# Editing a minibinder against a LytTR family regulator

The starting design is a 94-residue minibinder that lays two helices and a loop against a LytTR family transcriptional regulator from Eisenbergiella. All structures and binding effects here are computed, and none has been tested experimentally.

Target: MRVELKIDPACQEPCAVINAARLTPNLQAAISLLEKEGEKNVFPAQRDGKTYLIEPDAIEIIRTEGRELALYDRQKRRFLLNRPLYELEKQLGKNFVRISKSALVSIRRISHVEASFNGTMELVMKNGVEEVITRSYRQQFKQRLGV

Starting design: NEEEEEEIEEIEPFIGAMEEAFEDYKKGKLTEDEVMELLREGEDFDNPSIKTKARELKLYLKRFGGNPPSQEELYEVLKALYDAVKEELEKLQQ

Computed backbone of the complex, before any changes:
Amino acid sequence: MRVELKIDPACQEPCAVINAARLTPNLQAAISLLEKEGEKNVFPAQRDGKTYLIEPDAIEIIRTEGRELALYDRQKRRFLLNRPLYELEKQLGKNFVRISKSALVSIRRISHVEASFNGTMELVMKNGVEEVITRSYRQQFKQRLGV
Amino acid sequence: NEEEEEEIEEIEPFIGAMEEAFEDYKKGKLTEDEVMELLREGEDFDNPSIKTKARELKLYLKRFGGNPPSQEELYEVLKALYDAVKEELEKLQQ
Repeated sequence: MRVELKIDPACQEPCAVINAARLTPNLQAAISLLEKEGEKNVFPAQRDGKTYLIEPDAIEIIRTEGRELALYDRQKRRFLLNRPLYELEKQLGKNFVRISKSALVSIRRISHVEASFNGTMELVMKNGVEEVITRSYRQQFKQRLGV
Repeated sequence: NEEEEEEIEEIEPFIGAMEEAFEDYKKGKLTEDEVMELLREGEDFDNPSIKTKARELKLYLKRFGGNPPSQEELYEVLKALYDAVKEELEKLQQ
């Protein structure tokens, strides 16, 4: 199969056309990968009775608050999610790190980390939200961030 | 199933943290604060065996009154928690 790639900085959406006599299993797999490339990784979230489509770059912290799962964005606006934390962790991938059973944070949006007098490790996000890194997640957090 | 895998993924870091605390014990550095931190974390599990055991041990540790617990007493609490959590992990990994 002949494949051509054209990179154009003015292109807003990638496009692919496959000319073939029939659909093969290998072509179907390639189409599936290409369909994911055109799909935005967005997270439906509720605030004030409206549904917003949140992009990963806007997310600072996701945490359990009572029986609700809350998302805080760059402006510290609170949204509710209707999905379990483990699914969100899988979908968000390597740019996010688990800091407890109940909290997941964007690595790029961490402001600073401090150790308190009682040995707890505390984290402050750039939007001002504060959390504790629990002992079970402290080692993997240090490894991910080199601290 | 995925729910069991998620529970295993939550328990494994907790076991690792307790193993680090055992290393602190070997060096004579295990503290009441460290053990209490682990007990509070155990109380936060949804697993009822882990939650109940952590609560029982937390209450036991608080009964030392004004005298701080010894390294051996802290170790016994830590080991009791660890053994209960390991038992739950083994059930999930069958």

The binder's helix 1 runs past target Y86, R98, K101, R135 and S136, while helix 2 gathers acidic side chains around target R135, S136 and R138. Below, residues numbered up to 46 are the binder's, and those from 86 upward are the target's.

## Round 1: F14T/A17H

In helix 1, F14 grazes target S136 and A17 rests against R135. Is F14T/A17H predicted to retain less affinity than the starting design?

Result: Yes, far less. The variant cannot be placed reliably, so its contacts are unknown. Histidine may crowd R135, or losing phenylalanine may unsettle the binder's own packing.

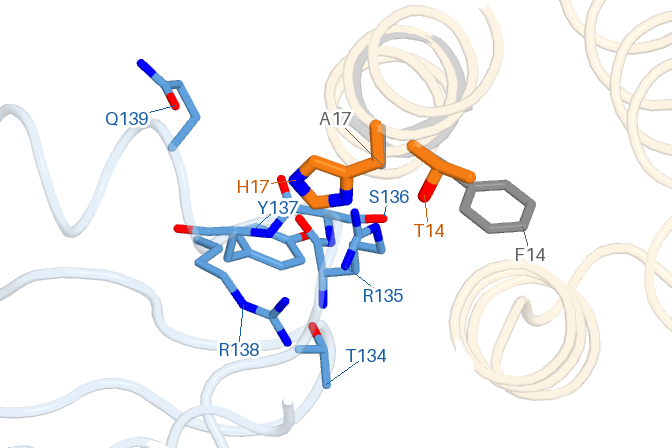
F14T/A17H laid onto the earlier pose by target T134 to Q139, with old side chains gray, new ones orange and target residues blue. The close-ups each come from a single predicted structure, whose polar contacts are dashed; the description keeps to bonds found in a majority of the models.

## Round 2: E10W/E37S

E10 in helix 1 forms salt bridges with target R98 and K101, and E37 in helix 2 with R135 and R138. Does the model favor or disfavor E10W/E37S?

Result: It disfavors binding. The pose shifts, with W10 against Y137 and Q140, and S37 hydrogen-bonding to the N118 backbone. These contacts probably cannot replace the lost charge pairing.

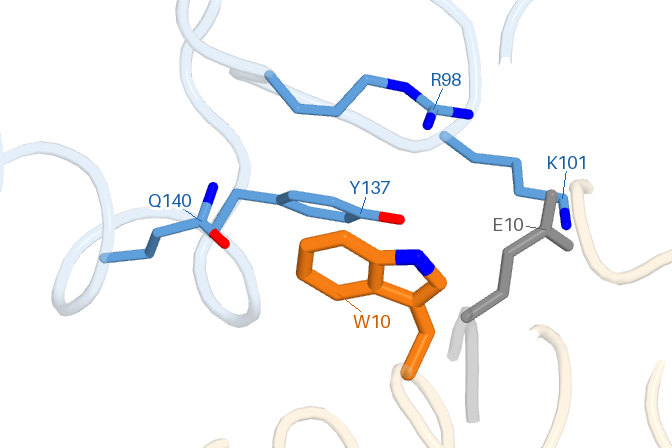
E10W with target R98, K101, Y137 and Q140.

## Round 3: E10Q/P13L

E10 pairs with target R98 and K101, and P13, also in helix 1, touches S136. Does E10Q/P13L damage predicted binding?

Result: It doesn't; predicted binding improves greatly, and both edits are carried forward. Q10 hydrogen-bonds to Y137, and L13 lies against that residue. Binder E2 and E6 gain salt bridges with K90 and R98. Leucine offers a larger nonpolar surface and suits a helix better than proline, which may contribute, though neither edit is isolated.

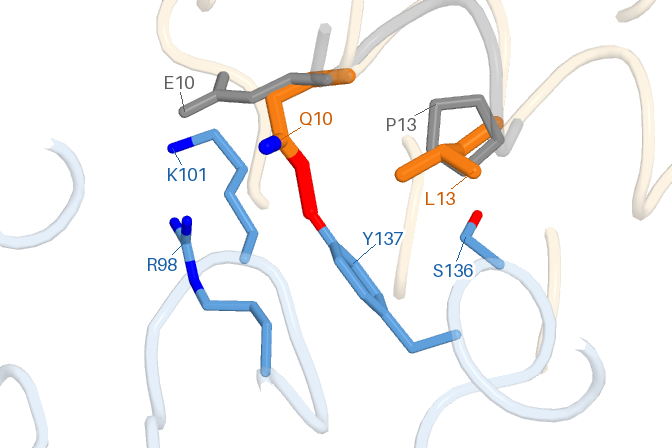
E10Q/P13L with target R98, K101, S136 and Y137.

## Round 4: E6Y/E9Q

In helix 1, E6 touches target Y86 and pairs with R98, but sits near the like-charged E89. E9 has no lasting target contact. Is modeled binding preserved in E6Y/E9Q?

Result: No, it is predicted to fall. Y6 contacts Y86 and hydrogen-bonds to R98, while Q9 remains unengaged. The salt bridge may be worth more than relief from the nearby negative charge.

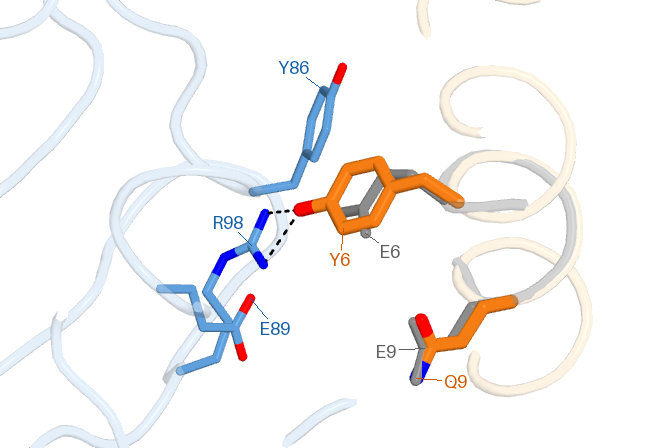
E6Y/E9Q with target Y86, E89 and R98.

## Round 5: Q10L/E20Q

Q10 hydrogen-bonds to target Y137, and E20, further along helix 1, brushes Q139. Should we worry about predicted binding with Q10L/E20Q?

Result: Yes, it is predicted to worsen sharply. L10 lies against K101, binder F45 loses its contact with that lysine, and Q20 finds no steady partner. Losing a polar group at 10 and a negative charge at 20 plausibly suits this basic surface poorly.

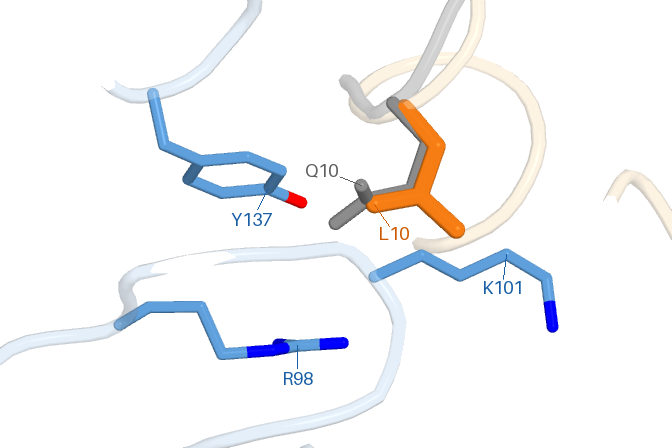
Q10L with target R98, K101 and Y137.

## Round 6: E41R/F45Y

E41 in helix 2 hydrogen-bonds to target S136 and the backbone of R135 and S136. F45, in the loop, touches K101. Is E41R/F45Y expected to retain less affinity than the best design so far?

Result: Yes, much less, and the model settles on no trustworthy pose. Arginine cannot accept hydrogen bonds as glutamate does and brings positive charge near R135. That is a likely cause, although F45Y may contribute.

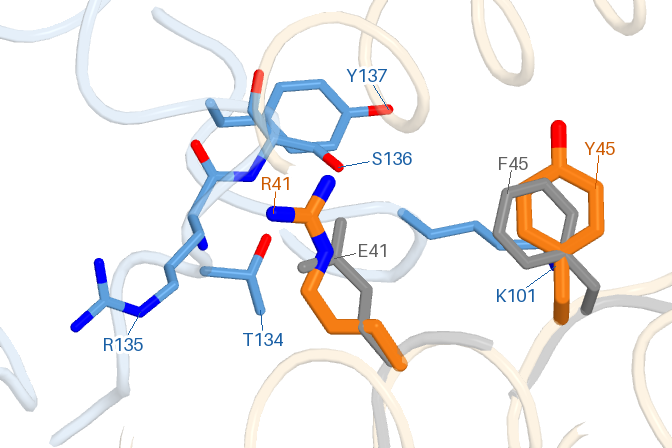
E41R/F45Y laid onto the earlier pose by target K101 and T134 to Y137.

## Round 7: E9K/E34L

E9 has no regular partner on the target, while E34 in helix 2 lies against R135 and forms a salt bridge with it. Does the model favor or disfavor E9K/E34L?

Result: It favors binding, and both edits are kept. K9 forms a salt bridge with target E89, and L34 keeps the contact with R135 without the charge pairing. Lysine may suit this acidic spot, and leucine may suit arginine's hydrocarbon stem.

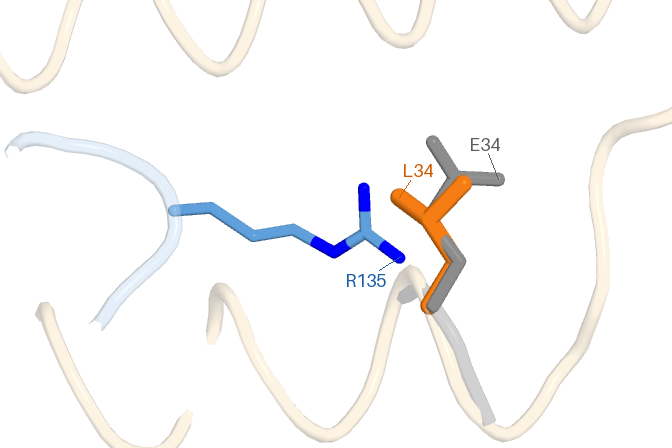
E34L with target R135.

## Round 8: A21L/D33S

A21 in helix 1 makes no consistent target contact, and D33 in helix 2 touches N118. Does A21L/D33S damage predicted binding?

Result: It doesn't; predicted binding is about level, and neither edit is kept. S33 still touches N118. L21 reaches R135 and binder E20 pairs with that arginine, but binder L38 loses contact with it. Gains and losses may cancel.

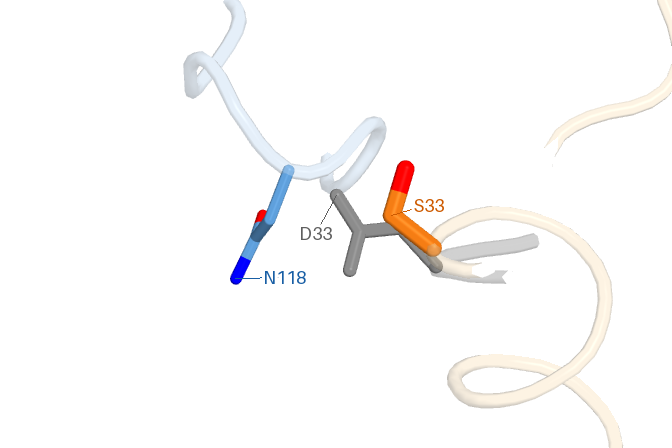
D33S with target N118.

## Round 9: E2P/L34W

E2, at the start of helix 1, pairs with target K90, and L34 rests against R135. Is modeled binding preserved in E2P/L34W?

Result: No, the prediction is for weaker binding. P2 touches Y86 but cannot form the salt bridge, and W34 stays against R135. The lost charge pair or tryptophan's bulk could be responsible.

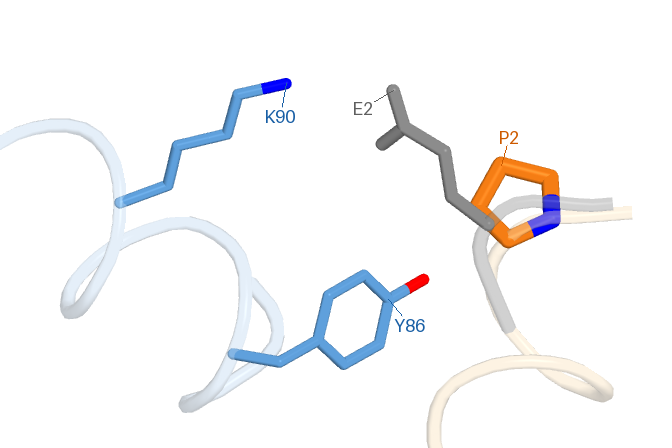
E2P with target Y86 and K90.

## Round 10: L34P/E37R

L34 and E37 both lie against target R135, and E37 pairs with R135 and R138. Is L34P/E37R cause for concern in the model?

Result: Yes, predicted binding drops steeply, with no dependable placement on the target. Proline may distort helix 2, and arginine at 37 would face positive charges. Either could explain the loss.

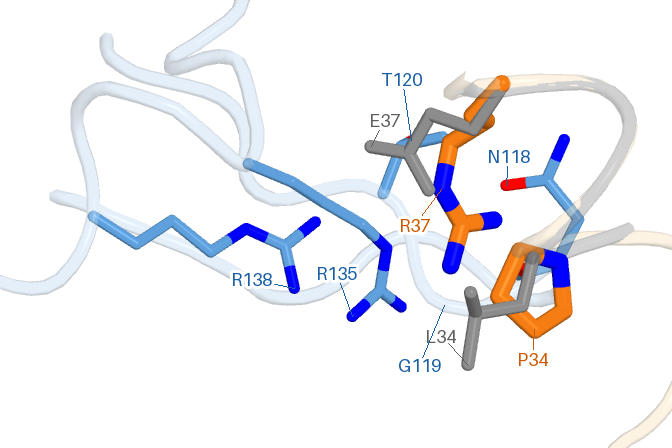
L34P/E37R laid onto the earlier pose by target N118, G119, T120, R135 and R138.

## Round 11: Q10E/A21L

In the best design so far, Q10 lies against target K101 and A21 has no stable contact. Is Q10E/A21L predicted to retain less affinity?

Result: No, it is predicted to hold more, and both edits are carried forward. E10 pairs with K101, as does binder D46 in the loop. L21 meets R135 and binder E20 pairs with it, while binder E37 and L38 no longer lean on it.

A21L brought no net gain alongside D33S, so the restored charge may matter here. The return of glutamate also hints that P13L drove the gain in round 3.

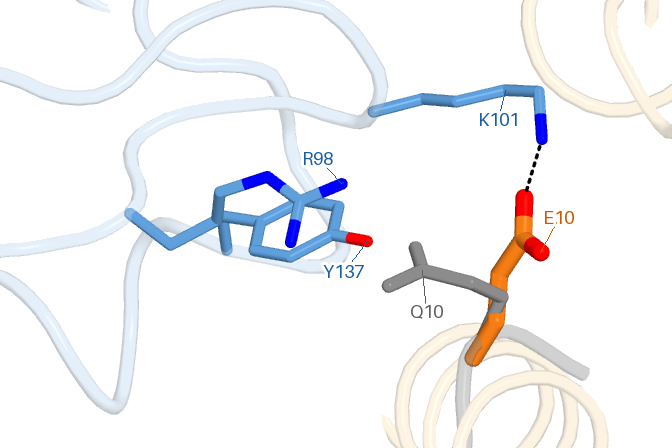
Q10E with target R98, K101 and Y137.

## Round 12: L21E/L34Y

L21 rests against target R135, and L34 now sits against N118. Does the model favor or disfavor L21E/L34Y?

Result: It strongly disfavors binding. E21 forms a salt bridge with R135, but Y34 has no steady contact. Binder E20 loses R138 and binder D33 loses F117. The new charge pair apparently cannot compensate for the lost leucine contacts and the rearrangement around them.

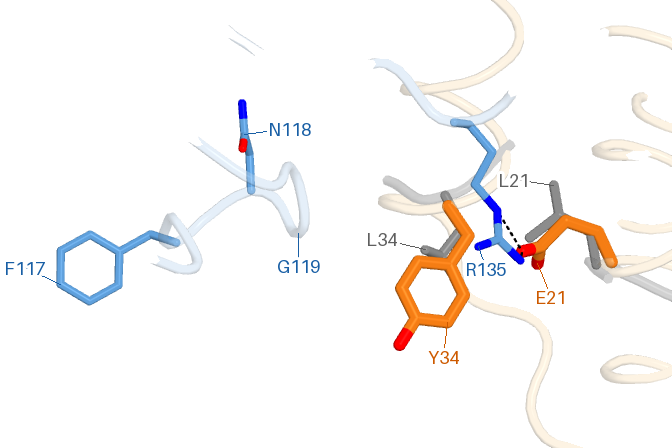
L21E/L34Y with target F117, N118, G119 and R135.

## Round 13: E6H/L34G

E6 touches target Y86 and pairs with R98, while L34 contacts N118. Does E6H/L34G damage predicted binding?

Result: It does; predicted binding suffers badly. H6 keeps Y86 but loses the salt bridge, and G34 only skims N118 and R135. Binder D33 and E37 lose their contacts with F117 and N118, respectively. Glycine may loosen helix 2, adding to the cost of the missing charge.

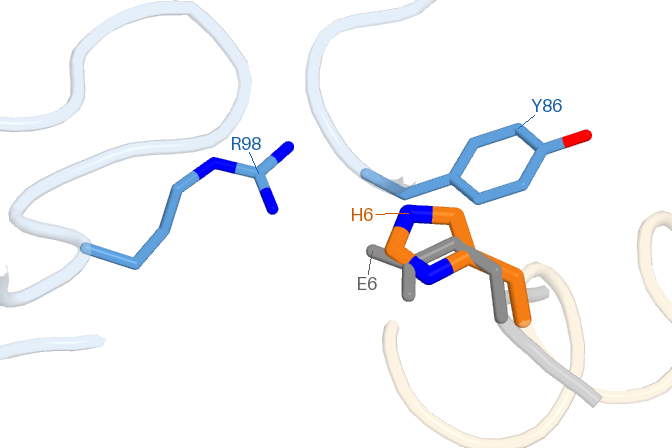
E6H with target Y86 and R98.

## Round 14: E20P/L34I

E20 forms salt bridges with target R135 and R138, and L34 lies against N118. Is modeled binding preserved in E20P/L34I?

Result: No, it is predicted to be far weaker. P20 has no lasting contact, and I34 just grazes R135. Binder E37 takes over the pairing with both arginines but leaves N118. Proline removes a charge and probably disturbs helix 1, so isoleucine's share of the loss is unclear.

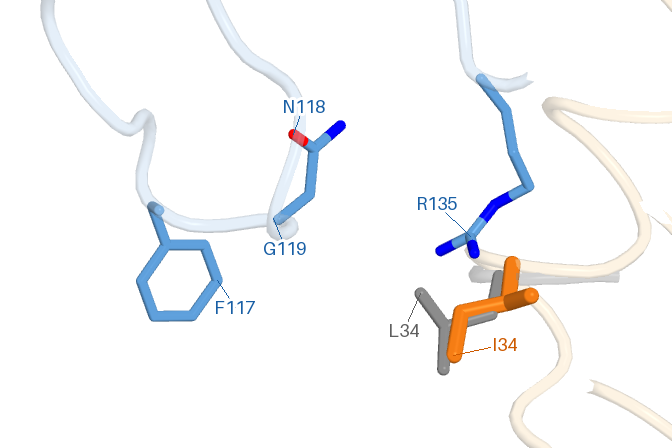
L34I with target F117, N118, G119 and R135.

## Round 15: E6M/D33V

E6 contacts target Y86 and R98, and D33 rests against F117 and N118. Should we worry about predicted binding with E6M/D33V?

Result: Yes, a large decline is predicted. M6 keeps Y86 but cannot pair with R98, and V33 only brushes N118 and G119. Binder L34 and E37 both lose N118. The lost charge and a poorer seat for helix 2 may both contribute.

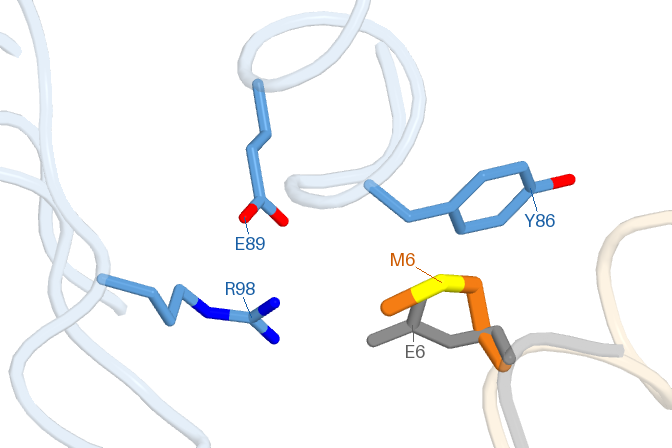
E6M with target Y86, E89 and R98.

## The best design and what the target wants

The best design comes from round 11 and differs from the start by E9K/P13L/A21L/E34L. It is predicted to bind far better, with a confidently modeled interface.

Final design: NEEEEEEIKEIELFIGAMEELFEDYKKGKLTEDLVMELLREGEDFDNPSIKTKARELKLYLKRFGGNPPSQEELYEVLKALYDAVKEELEKLQQ

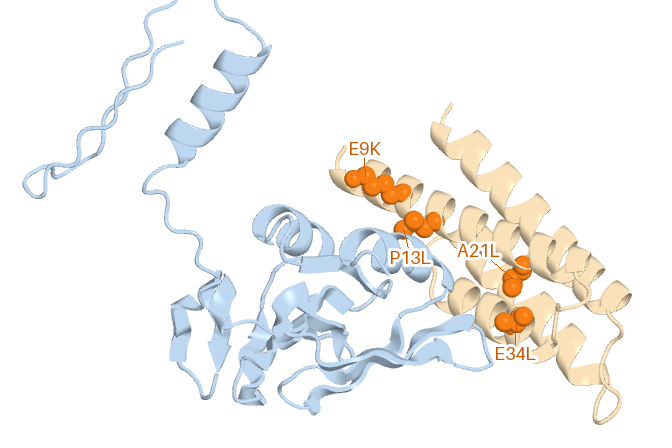
The final complex, with the target pale blue, the binder pale orange and the changed side chains as orange spheres.

The predictions favor acidic side chains facing the target's basic ones: E2 at K90, E6 at R98, E10 and D46 at K101, and E20 at R135 and R138. E41 supplies hydrogen bonds to T134 and S136. Among these polar contacts, they favor leucine at 13 against S136 and Y137, at 21 against R135 and at 34 against N118, with a small A17 beside R135 and S136. D33 and E37 seat helix 2 along F117, N118 and T120. K9's role is less certain, since its salt bridge with E89 is absent from the final model.

Because edits came in pairs, single-position preferences remain inferences. The predictions argue against removing the charge at 6, placing arginine at 37 or 41, putting proline or glycine within the contacting helices, and replacing leucine at 34 with an aromatic residue.